Mutating a minibinder against Sphingomonas TonB

The target was the energy transducer TonB from Sphingomonas, possibly just one domain of it.

Target sequence: PAPPAPPAPPAPPAPPTVSKAAGLRGNPGQYFGPDAYPPSAQREGAEGRVSAKLSIGTDGRVTDCSILSSSGNRALDDATCRISKARVRFTPAQDAAGNPIASSYTLNIRWQLPQE

Starting binder sequence: DTPLERARRLRRRFARELRRFRRAIPRDARRARRALRRLRRIVNRAFDAFQAALAAGEPGDADLQAEIFSQFIHLDWFLERLRQ

The two are predicted to dock like this:
């Protein structure tokens, strides 16, 4: 008969329980104001809504960005992630003890050119 | 009401007040600036209420978030134009 299998390794630790969700620092105009509109999208009159999942590190910086729903324009989608990773800052999520933890935030931006 | 309900109410108030402002922009620069500061306060409150809803674990509302963020951005575009 085959020797008994070794015990299974312990399960990996569960992710920390989020007690306080991450909060966006500042406001959307600070990051996505008039100078943020990609020039190519502005020239062609492109508009649209982007939904992006942001990964937020323990220092409140955006460590990763993936598009959940495209605006229909690659420049607008790329700008959303570029600005989020480069400029957007968060108060990080916290566990019950108040320790900062990694988390995610779903960002919804409507890129819209000003009318009149 | 919940923070999310408050955010929805404040978003609607901002939209209404902005339409009113756009229809009758004050000629006096001081009055125009005061009106725009009031509009900024309303959208700030809507934003804070939405962020409080997320902090409290309420389900997010993607359409509401996109609209509040767009109102912030459009107000800044309008204010930039007024400075010129």
């Amino acid at each position: 008969p085959a020797p008994p299998a070794p015990p299974a390794p312990p399960a990996p630790p569960a992710p920390p329980t989020v007690s306080k969700a991450a909060g966006l620092r500042g406001n959307p105009g600070q990051y996505f104001g008039p100078d943020a509109y990609p020039p190519s999208a502005q020239r062609e009159g492109a508009e649209g809504r982007v939904s992006a999942k942001l990964s937020i590190g323990t220092d409140g910086r955006v460590t990763d960005c993936s598009i959940l729903s495209s605006s229909g324009n690659r420049a607008l989608d790329d700008a959303t992630c570029r600005i989020s990773k480069a400029r957007v800052r968060f108060t990080p999520a916290q566990d019950a003890a108040g320790n900062p933890i990694a988390s995610s935030y779903t960002l919804n931006i409507r890129w819209q050119l000003p009318q009149e | 009401d919940t923070p999310l309900e408050r955010a929805r109410r404040l978003r609607r108030r901002f939209a209404r007040e902005l339409r009113r402002f756009r229809r009758a922009i004050p000629r006096d620069a001081r009055r125009a600036r005061r009106a725009l500061r009031r509009l900024r306060r309303i959208v700030n409150r809507a934003f804070d209420a939405f962020q409080a809803a997320l902090a409290a674990g309420e389900p997010g509302d993607a359409d509401l978030q996109a609209e509040i963020f767009s109102q912030f951005i459009h107000l800044d575009w309008f204010l930039e134009r007024l400075r010129q």

All structures here were modeled, so every effect on binding is a prediction and not a measurement.

The first round changed arginine 81 to threonine in the binder's third helix, where the arginine rested against the target's Pro114. The mutation was expected to leave affinity intact relative to the starting design, which remained the reference, meaning the best design so far. Thr81 made no consistent contact with the target, suggesting that the arginine had contributed little.

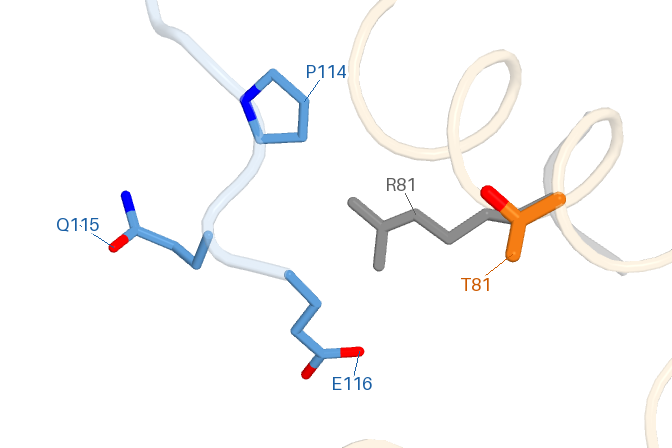
Arginine 81 to threonine near the target's Pro114, Gln115 and Glu116, with the old side chain gray, the new one orange and target residues blue. In every panel, a dashed line is a polar contact in that particular model; the discussion ignores those that don't recur across predictions.

Round two changed glutamine 65 to glutamate, also in helix 3. The glutamine hydrogen bonded to the backbone of the target's Thr106 and Asn108 and leaned on Asn108. The modeled interface became neither stronger nor weaker, and the reference stayed. Glu65 bonded to Tyr105 and Asn108 and touched Leu107. Having the same length as glutamine probably let it serve this target strand equally well.

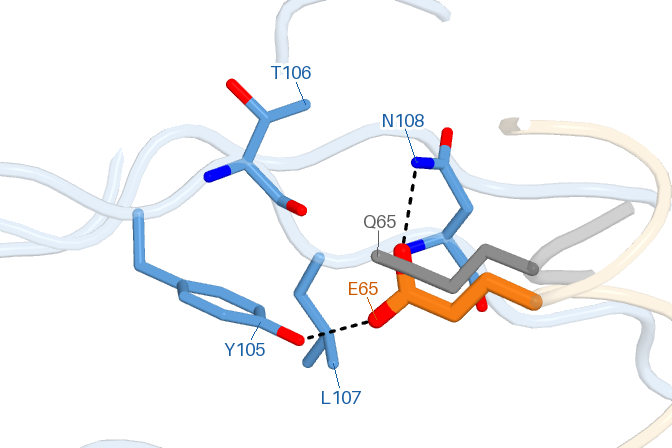
Glutamine 65 to glutamate beside target residues Tyr105 through Asn108.

Round three took arginine 81 to asparagine, again replacing the side chain that lay on the target's Pro114. The variant was predicted to bind as strongly as the reference and was not kept. Like threonine, asparagine had no lasting contact with the target, further evidence that this position was peripheral.

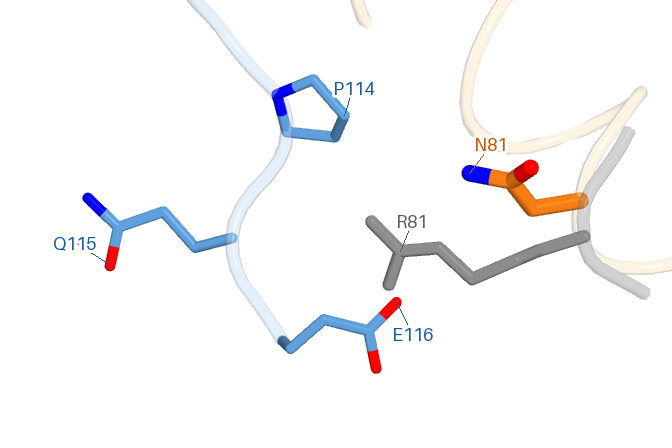
Arginine 81 to asparagine near the target's Pro114, Gln115 and Glu116.

Round four changed glutamine 65 to arginine, replacing the amide that bonded to the target backbone at Thr106 and Asn108. According to the prediction, this variant bound far worse than the reference. The model could not place the binder reliably, so there were no contacts to interpret. Arginine may have been too long for the site, or its positive charge unwelcome near the target's Arg49.

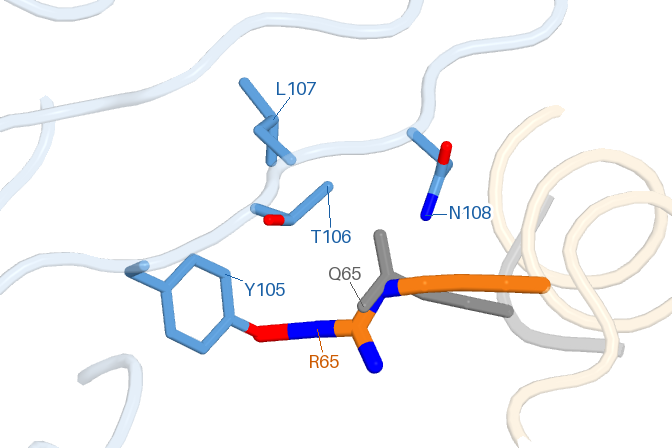
Arginine in place of glutamine 65, with target residues Tyr105 through Asn108.

Round five changed leucine 54 to methionine in helix 2, where the leucine sat against the target's Tyr105. Affinity was expected to hold steady, and the reference was unchanged. Met54 only grazed the target's Ala21, so the leucine's contact with the tyrosine appeared dispensable.

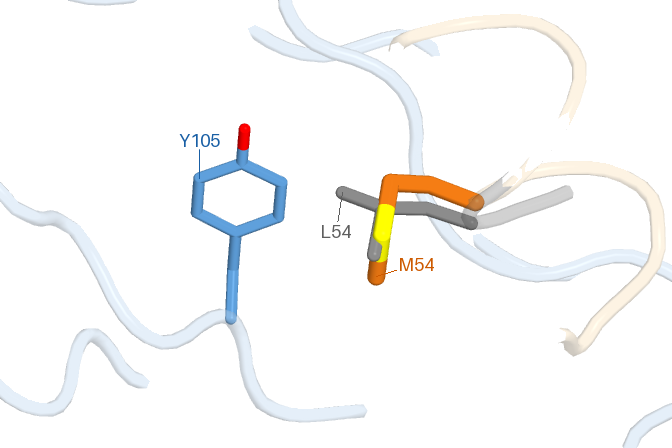
Leucine 54 to methionine, shown with the target's Tyr105.

Round six changed phenylalanine 47 to tryptophan. This helix 2 ring lay against Leu24 and Pro28 of the target. The predicted interface became much stronger, and the variant became the reference. Trp47 kept those contacts, added Asn27 and hydrogen bonded to the backbone of Gly26. The larger indole probably covered this target loop more fully, while offering an NH that phenylalanine lacks. Contacts along the binder's third helix also shifted, with Phe69 trading the target's Leu24 for Phe32.

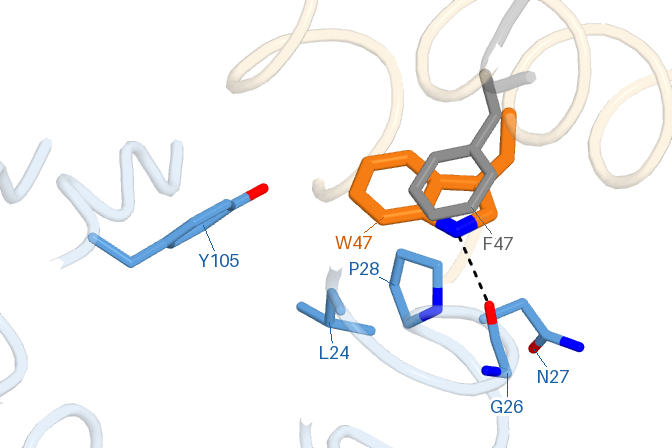
Phenylalanine 47 to tryptophan among the target's Leu24, Gly26, Asn27, Pro28 and Tyr105.

Round seven changed tryptophan 47 to proline, removing the indole from the target's Leu24, Gly26, Asn27 and Pro28. The variant was predicted to bind far less strongly than the reference and was discarded. No trustworthy bound arrangement emerged. Proline offers little surface and has no backbone NH, so it may have both emptied the site and distorted helix 2.

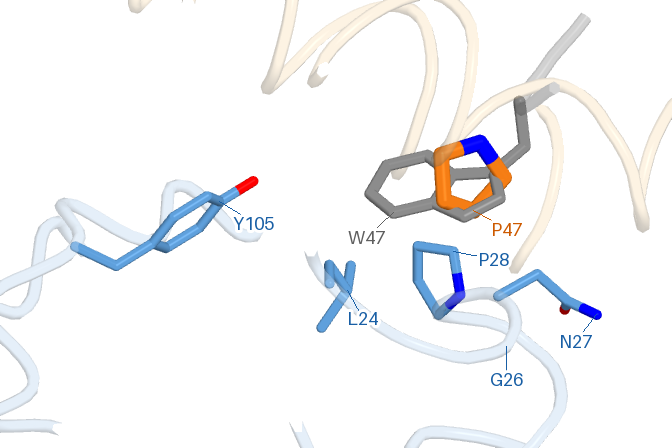
Tryptophan 47 to proline, with the target's Leu24, Gly26, Asn27, Pro28 and Tyr105.

Round eight changed histidine 74 to glutamine in helix 3. In the reference, the histidine bonded to the backbone of the target's Gln112 and touched both that residue and Pro114. The prediction had this variant binding better, and it became the new reference, retaining Trp47. Gln74 lost Pro114 but stayed against Gln112, now bonding to its side chain. A flexible amide may have paired more comfortably there than a rigid ring, though the contacts alone did not establish why it helped.

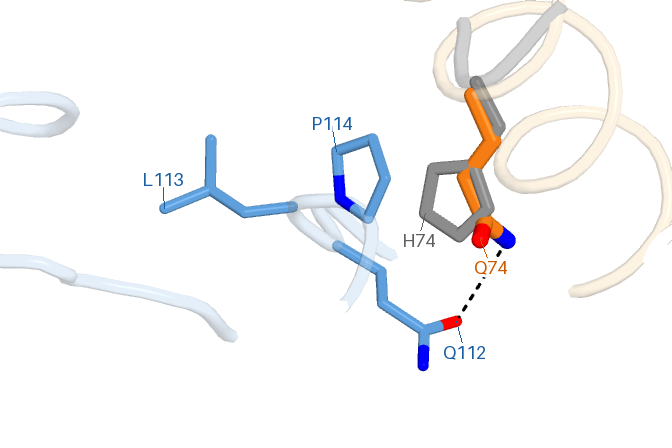
Histidine 74 to glutamine beside the target's Gln112, Leu113 and Pro114.

Round nine changed glutamine 51 to phenylalanine in helix 2. By this stage the glutamine was hydrogen bonding to the backbone of the target's Leu24. The mutation was expected to lower affinity sharply and was dropped. Phe51 lay against the target's Gly23 but could not replace the bond. The binder also lost the bond from Trp47 to the target's Gly26 and a bond from Gln65 to its Asn108, suggesting that the bulky ring disturbed its neighbors.

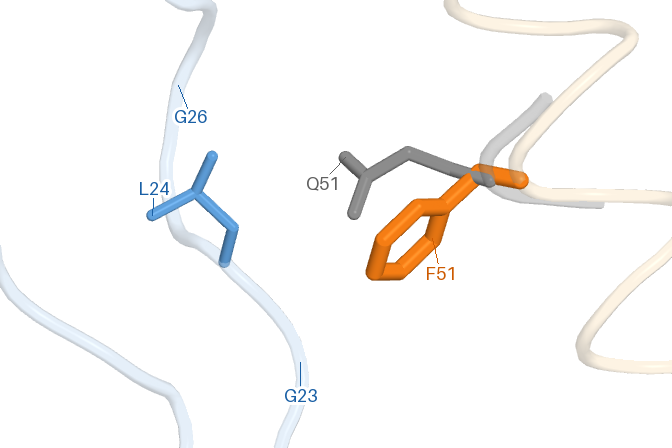
Glutamine 51 to phenylalanine near the target's Gly23, Leu24 and Gly26.

Round ten changed tryptophan 47 to leucine, again replacing the ring that covered the target's Leu24, Asn27 and Pro28 and bonded to Gly26. The modeled interface became weaker, so tryptophan stayed. Leu47 reached only Asn27, and the binder's Gln65 rearranged its hydrogen bonds. Together with phenylalanine and proline, this suggested that hydrophobicity alone was insufficient and that the loop favored a broad aromatic surface.

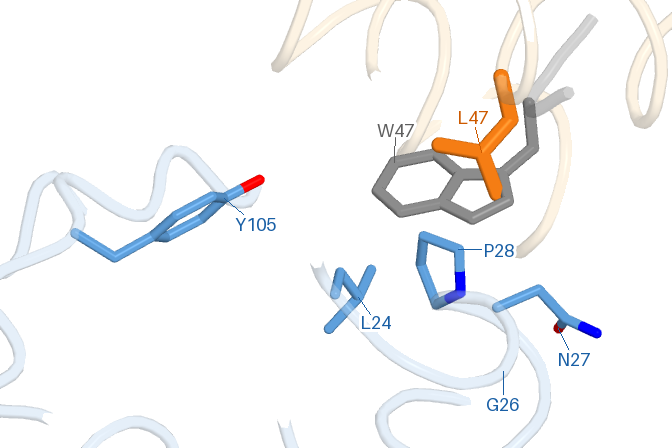
Tryptophan 47 to leucine among the target's Leu24, Gly26, Asn27, Pro28 and Tyr105.

Round eleven changed glutamine 65 to aspartate. In the current reference, the glutamine bonded to the target's Tyr105 and to both the side chain and backbone of Asn108. Predicted binding was far weaker than the reference's, and the variant was set aside. Asp65 still held Asn108 but lost Tyr105, while the binder's Gln51 switched from the target's Leu24 to Tyr105. Since glutamate had been tolerated on the starting design, the shorter reach was a likelier cause than negative charge alone.

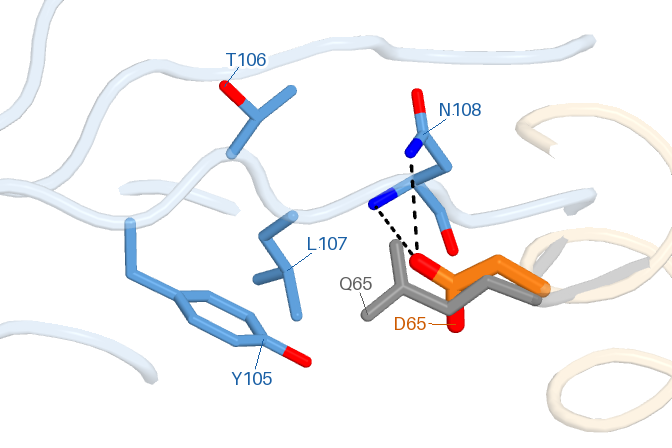
Glutamine 65 to aspartate beside target residues Tyr105 through Asn108.

Round twelve changed glutamate 80 to leucine in helix 3, where the glutamate touched the target's Pro34. By the prediction, the variant bound no differently from the reference, which was retained. Leu80 touched the same proline. The binder's Trp77 gained contacts with the target's Pro34, Tyr37 and Gln112, while its Ala66 lost contacts with Ile109 and Arg110, so gains and losses may have canceled.

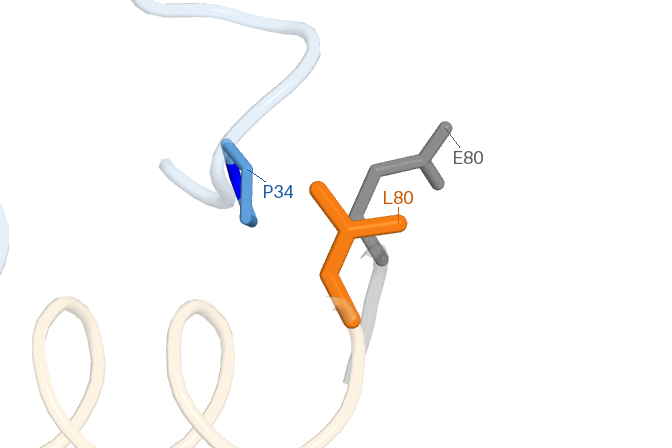
Glutamate 80 to leucine next to the target's Pro34.

Round thirteen changed alanine 66 to asparagine. This helix 3 alanine nestled among the target's Arg49, Asn108, Ile109 and Arg110, with backbone hydrogen bonds to Asn108 and Arg110. The mutation was expected to reduce affinity greatly and was not kept. Asn66 bonded through its side chain to the backbone of Ile109 and Arg110, but the original bonds between backbones disappeared. The extra bulk probably kept the helix from sitting as closely against the strand.

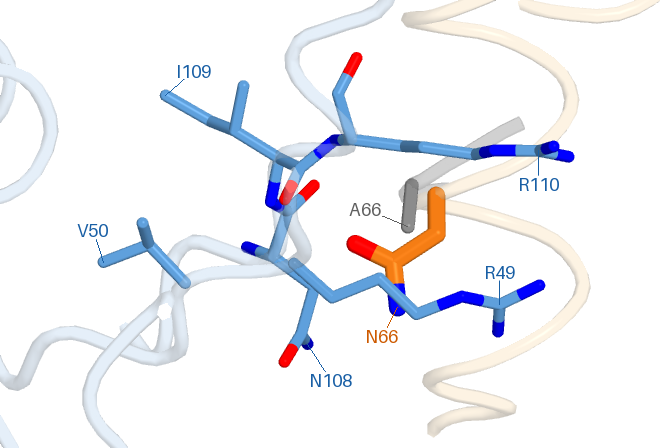
Alanine 66 to asparagine among the target's Arg49, Val50, Asn108, Ile109 and Arg110.

Round fourteen changed phenylalanine 69 to methionine in helix 3. The ring occupied a hydrophobic patch formed by the target's Pro28, Phe32, Leu107 and Ile109. The computed interface was about as strong as before, and phenylalanine stayed. Met69 touched the same residues, suggesting that a flexible nonpolar chain could fill the patch too. The binder's Trp47 lost its bond to the target's Gly26, so that bond alone may not have explained tryptophan's advantage.

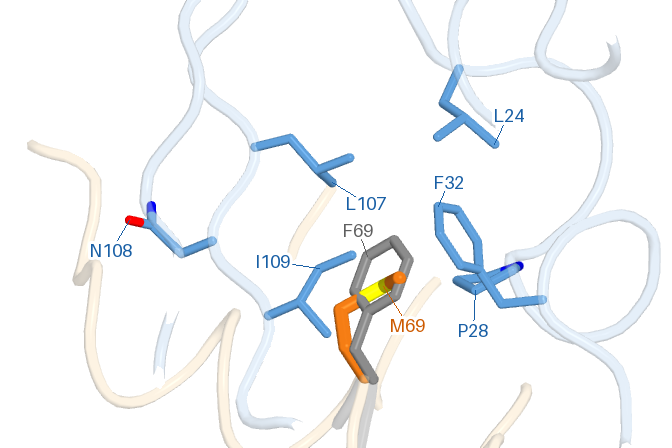
Phenylalanine 69 to methionine amid the target's Leu24, Pro28, Phe32, Leu107, Asn108 and Ile109.

Round fifteen changed alanine 66 to aspartate, at the same close approach to the target's Arg49 and Asn108 through Arg110. The variant was predicted to bind much less strongly than the reference and was dropped. Asp66 formed a salt bridge with Arg49, but the bonds between backbones vanished again, as did the bond from the binder's Ser70 to the target's Gln112. As with asparagine, a new polar interaction apparently could not make up for crowding.

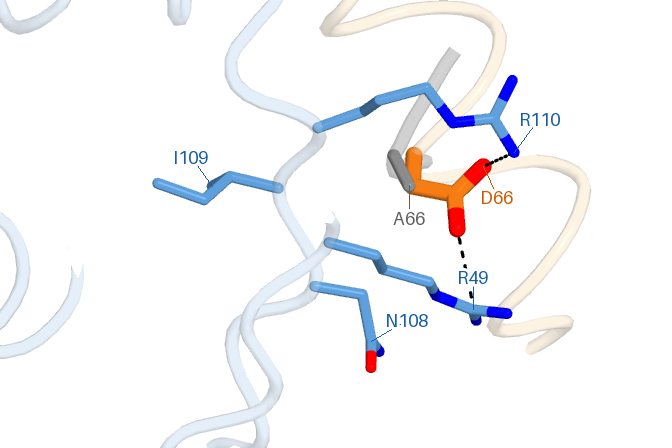
Alanine 66 to aspartate among the target's Arg49, Asn108, Ile109 and Arg110.

Round sixteen changed aspartate 76 to asparagine in helix 3, where the aspartate lay against the target's Gly33 and Pro34. According to the prediction, the variant bound better, and it took over as the reference. Asn76 preserved those contacts and added hydrogen bonds to the backbone of Gly29 and Phe32. The likely reason was that an amide can donate hydrogen bonds to backbone carbonyls, which a carboxylate of similar size cannot.

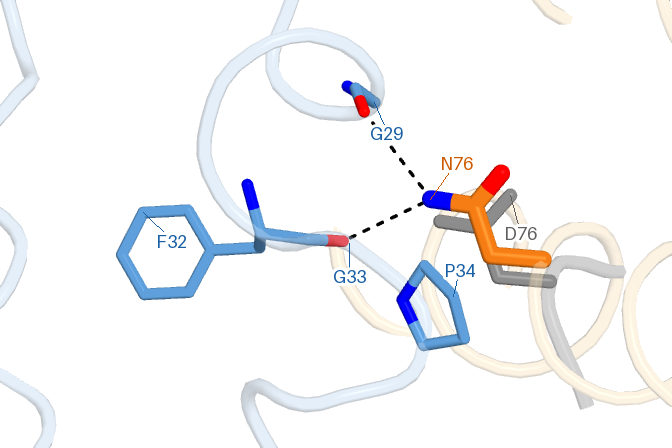
Aspartate 76 to asparagine beside the target's Gly29, Phe32, Gly33 and Pro34.

Round seventeen changed arginine 22 to methionine in helix 1. The arginine touched the target's Gln115 and bonded to its backbone. The mutation was expected to leave affinity about where it was, and the reference stood. Met22 gave up the bond but lay against both Pro114 and Gln115, perhaps an even trade near the end of the target chain.

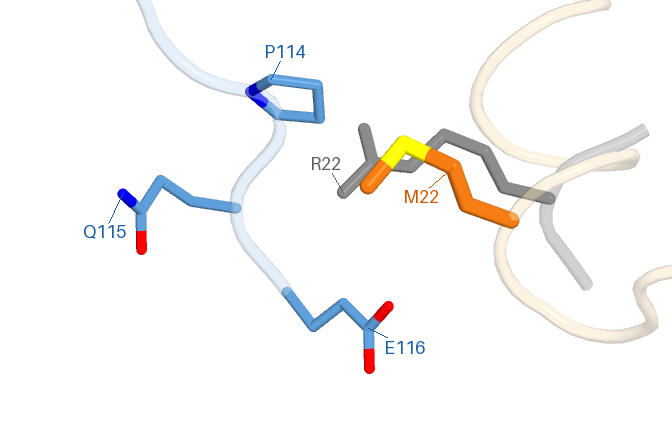
Arginine 22 to methionine near the target's Pro114, Gln115 and Glu116.

Round eighteen changed glutamate 80 to tyrosine, again at the contact with the target's Pro34. The predicted interface neither strengthened nor weakened, so glutamate stayed. Tyr80 simply rested on the same proline. With acidic, aliphatic and aromatic residues faring alike, this position seemed indifferent to chemistry.

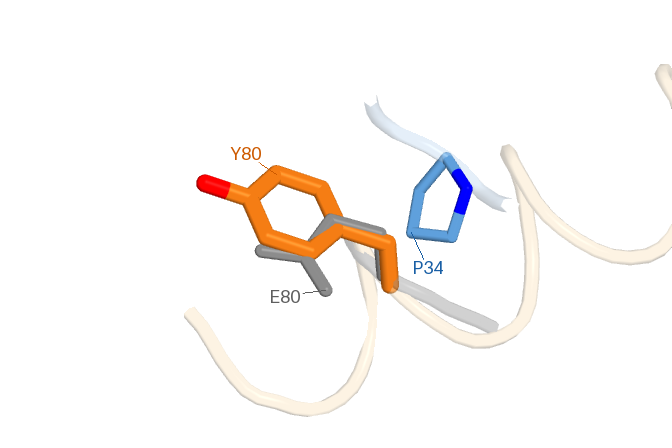
Glutamate 80 to tyrosine next to the target's Pro34.

The best design overall was the reference from round sixteen, carrying phenylalanine 47 to tryptophan, histidine 74 to glutamine and aspartate 76 to asparagine. It was predicted to bind far better than the start, with a confidently modeled interface.

Final binder sequence: DTPLERARRLRRRFARELRRFRRAIPRDARRARRALRRLRRIVNRAWDAFQAALAAGEPGDADLQAEIFSQFIQLNWFLERLRQ

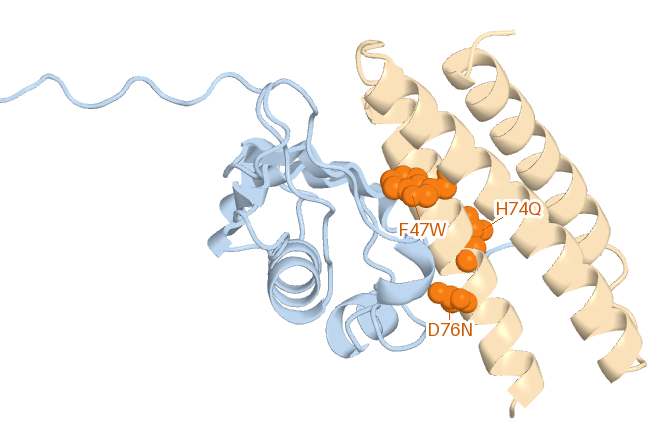
The final complex, with the target pale blue, the binder pale orange and side chains that differ from the start as orange spheres.

The predictions favored a binder that covered the target's Leu24 to Pro34 region while holding helix 3 close to the strand from Tyr105 to Arg110. At binder position 47, that meant a broad aromatic, with tryptophan the best tried. Position 66 favored little bulk, as in alanine, and position 65 the reach of glutamine or glutamate. Position 69 accepted either phenylalanine or methionine on the hydrophobic patch. Neutral amides suited position 51 against the target's Leu24 backbone, position 74 against Gln112, and position 76 against the Gly29 and Phe32 backbone. The binder's Asp63 and Glu67 formed salt bridges with the target's Arg49 and Arg110, respectively, though their importance went untested.

The substitutions tried at binder positions 22, 54, 80 and 81 made little predicted difference. The models argued against leucine or proline at 47, a bulky ring at 51, aspartate or arginine at 65, and larger polar residues at 66, even when those offered a new hydrogen bond or salt bridge.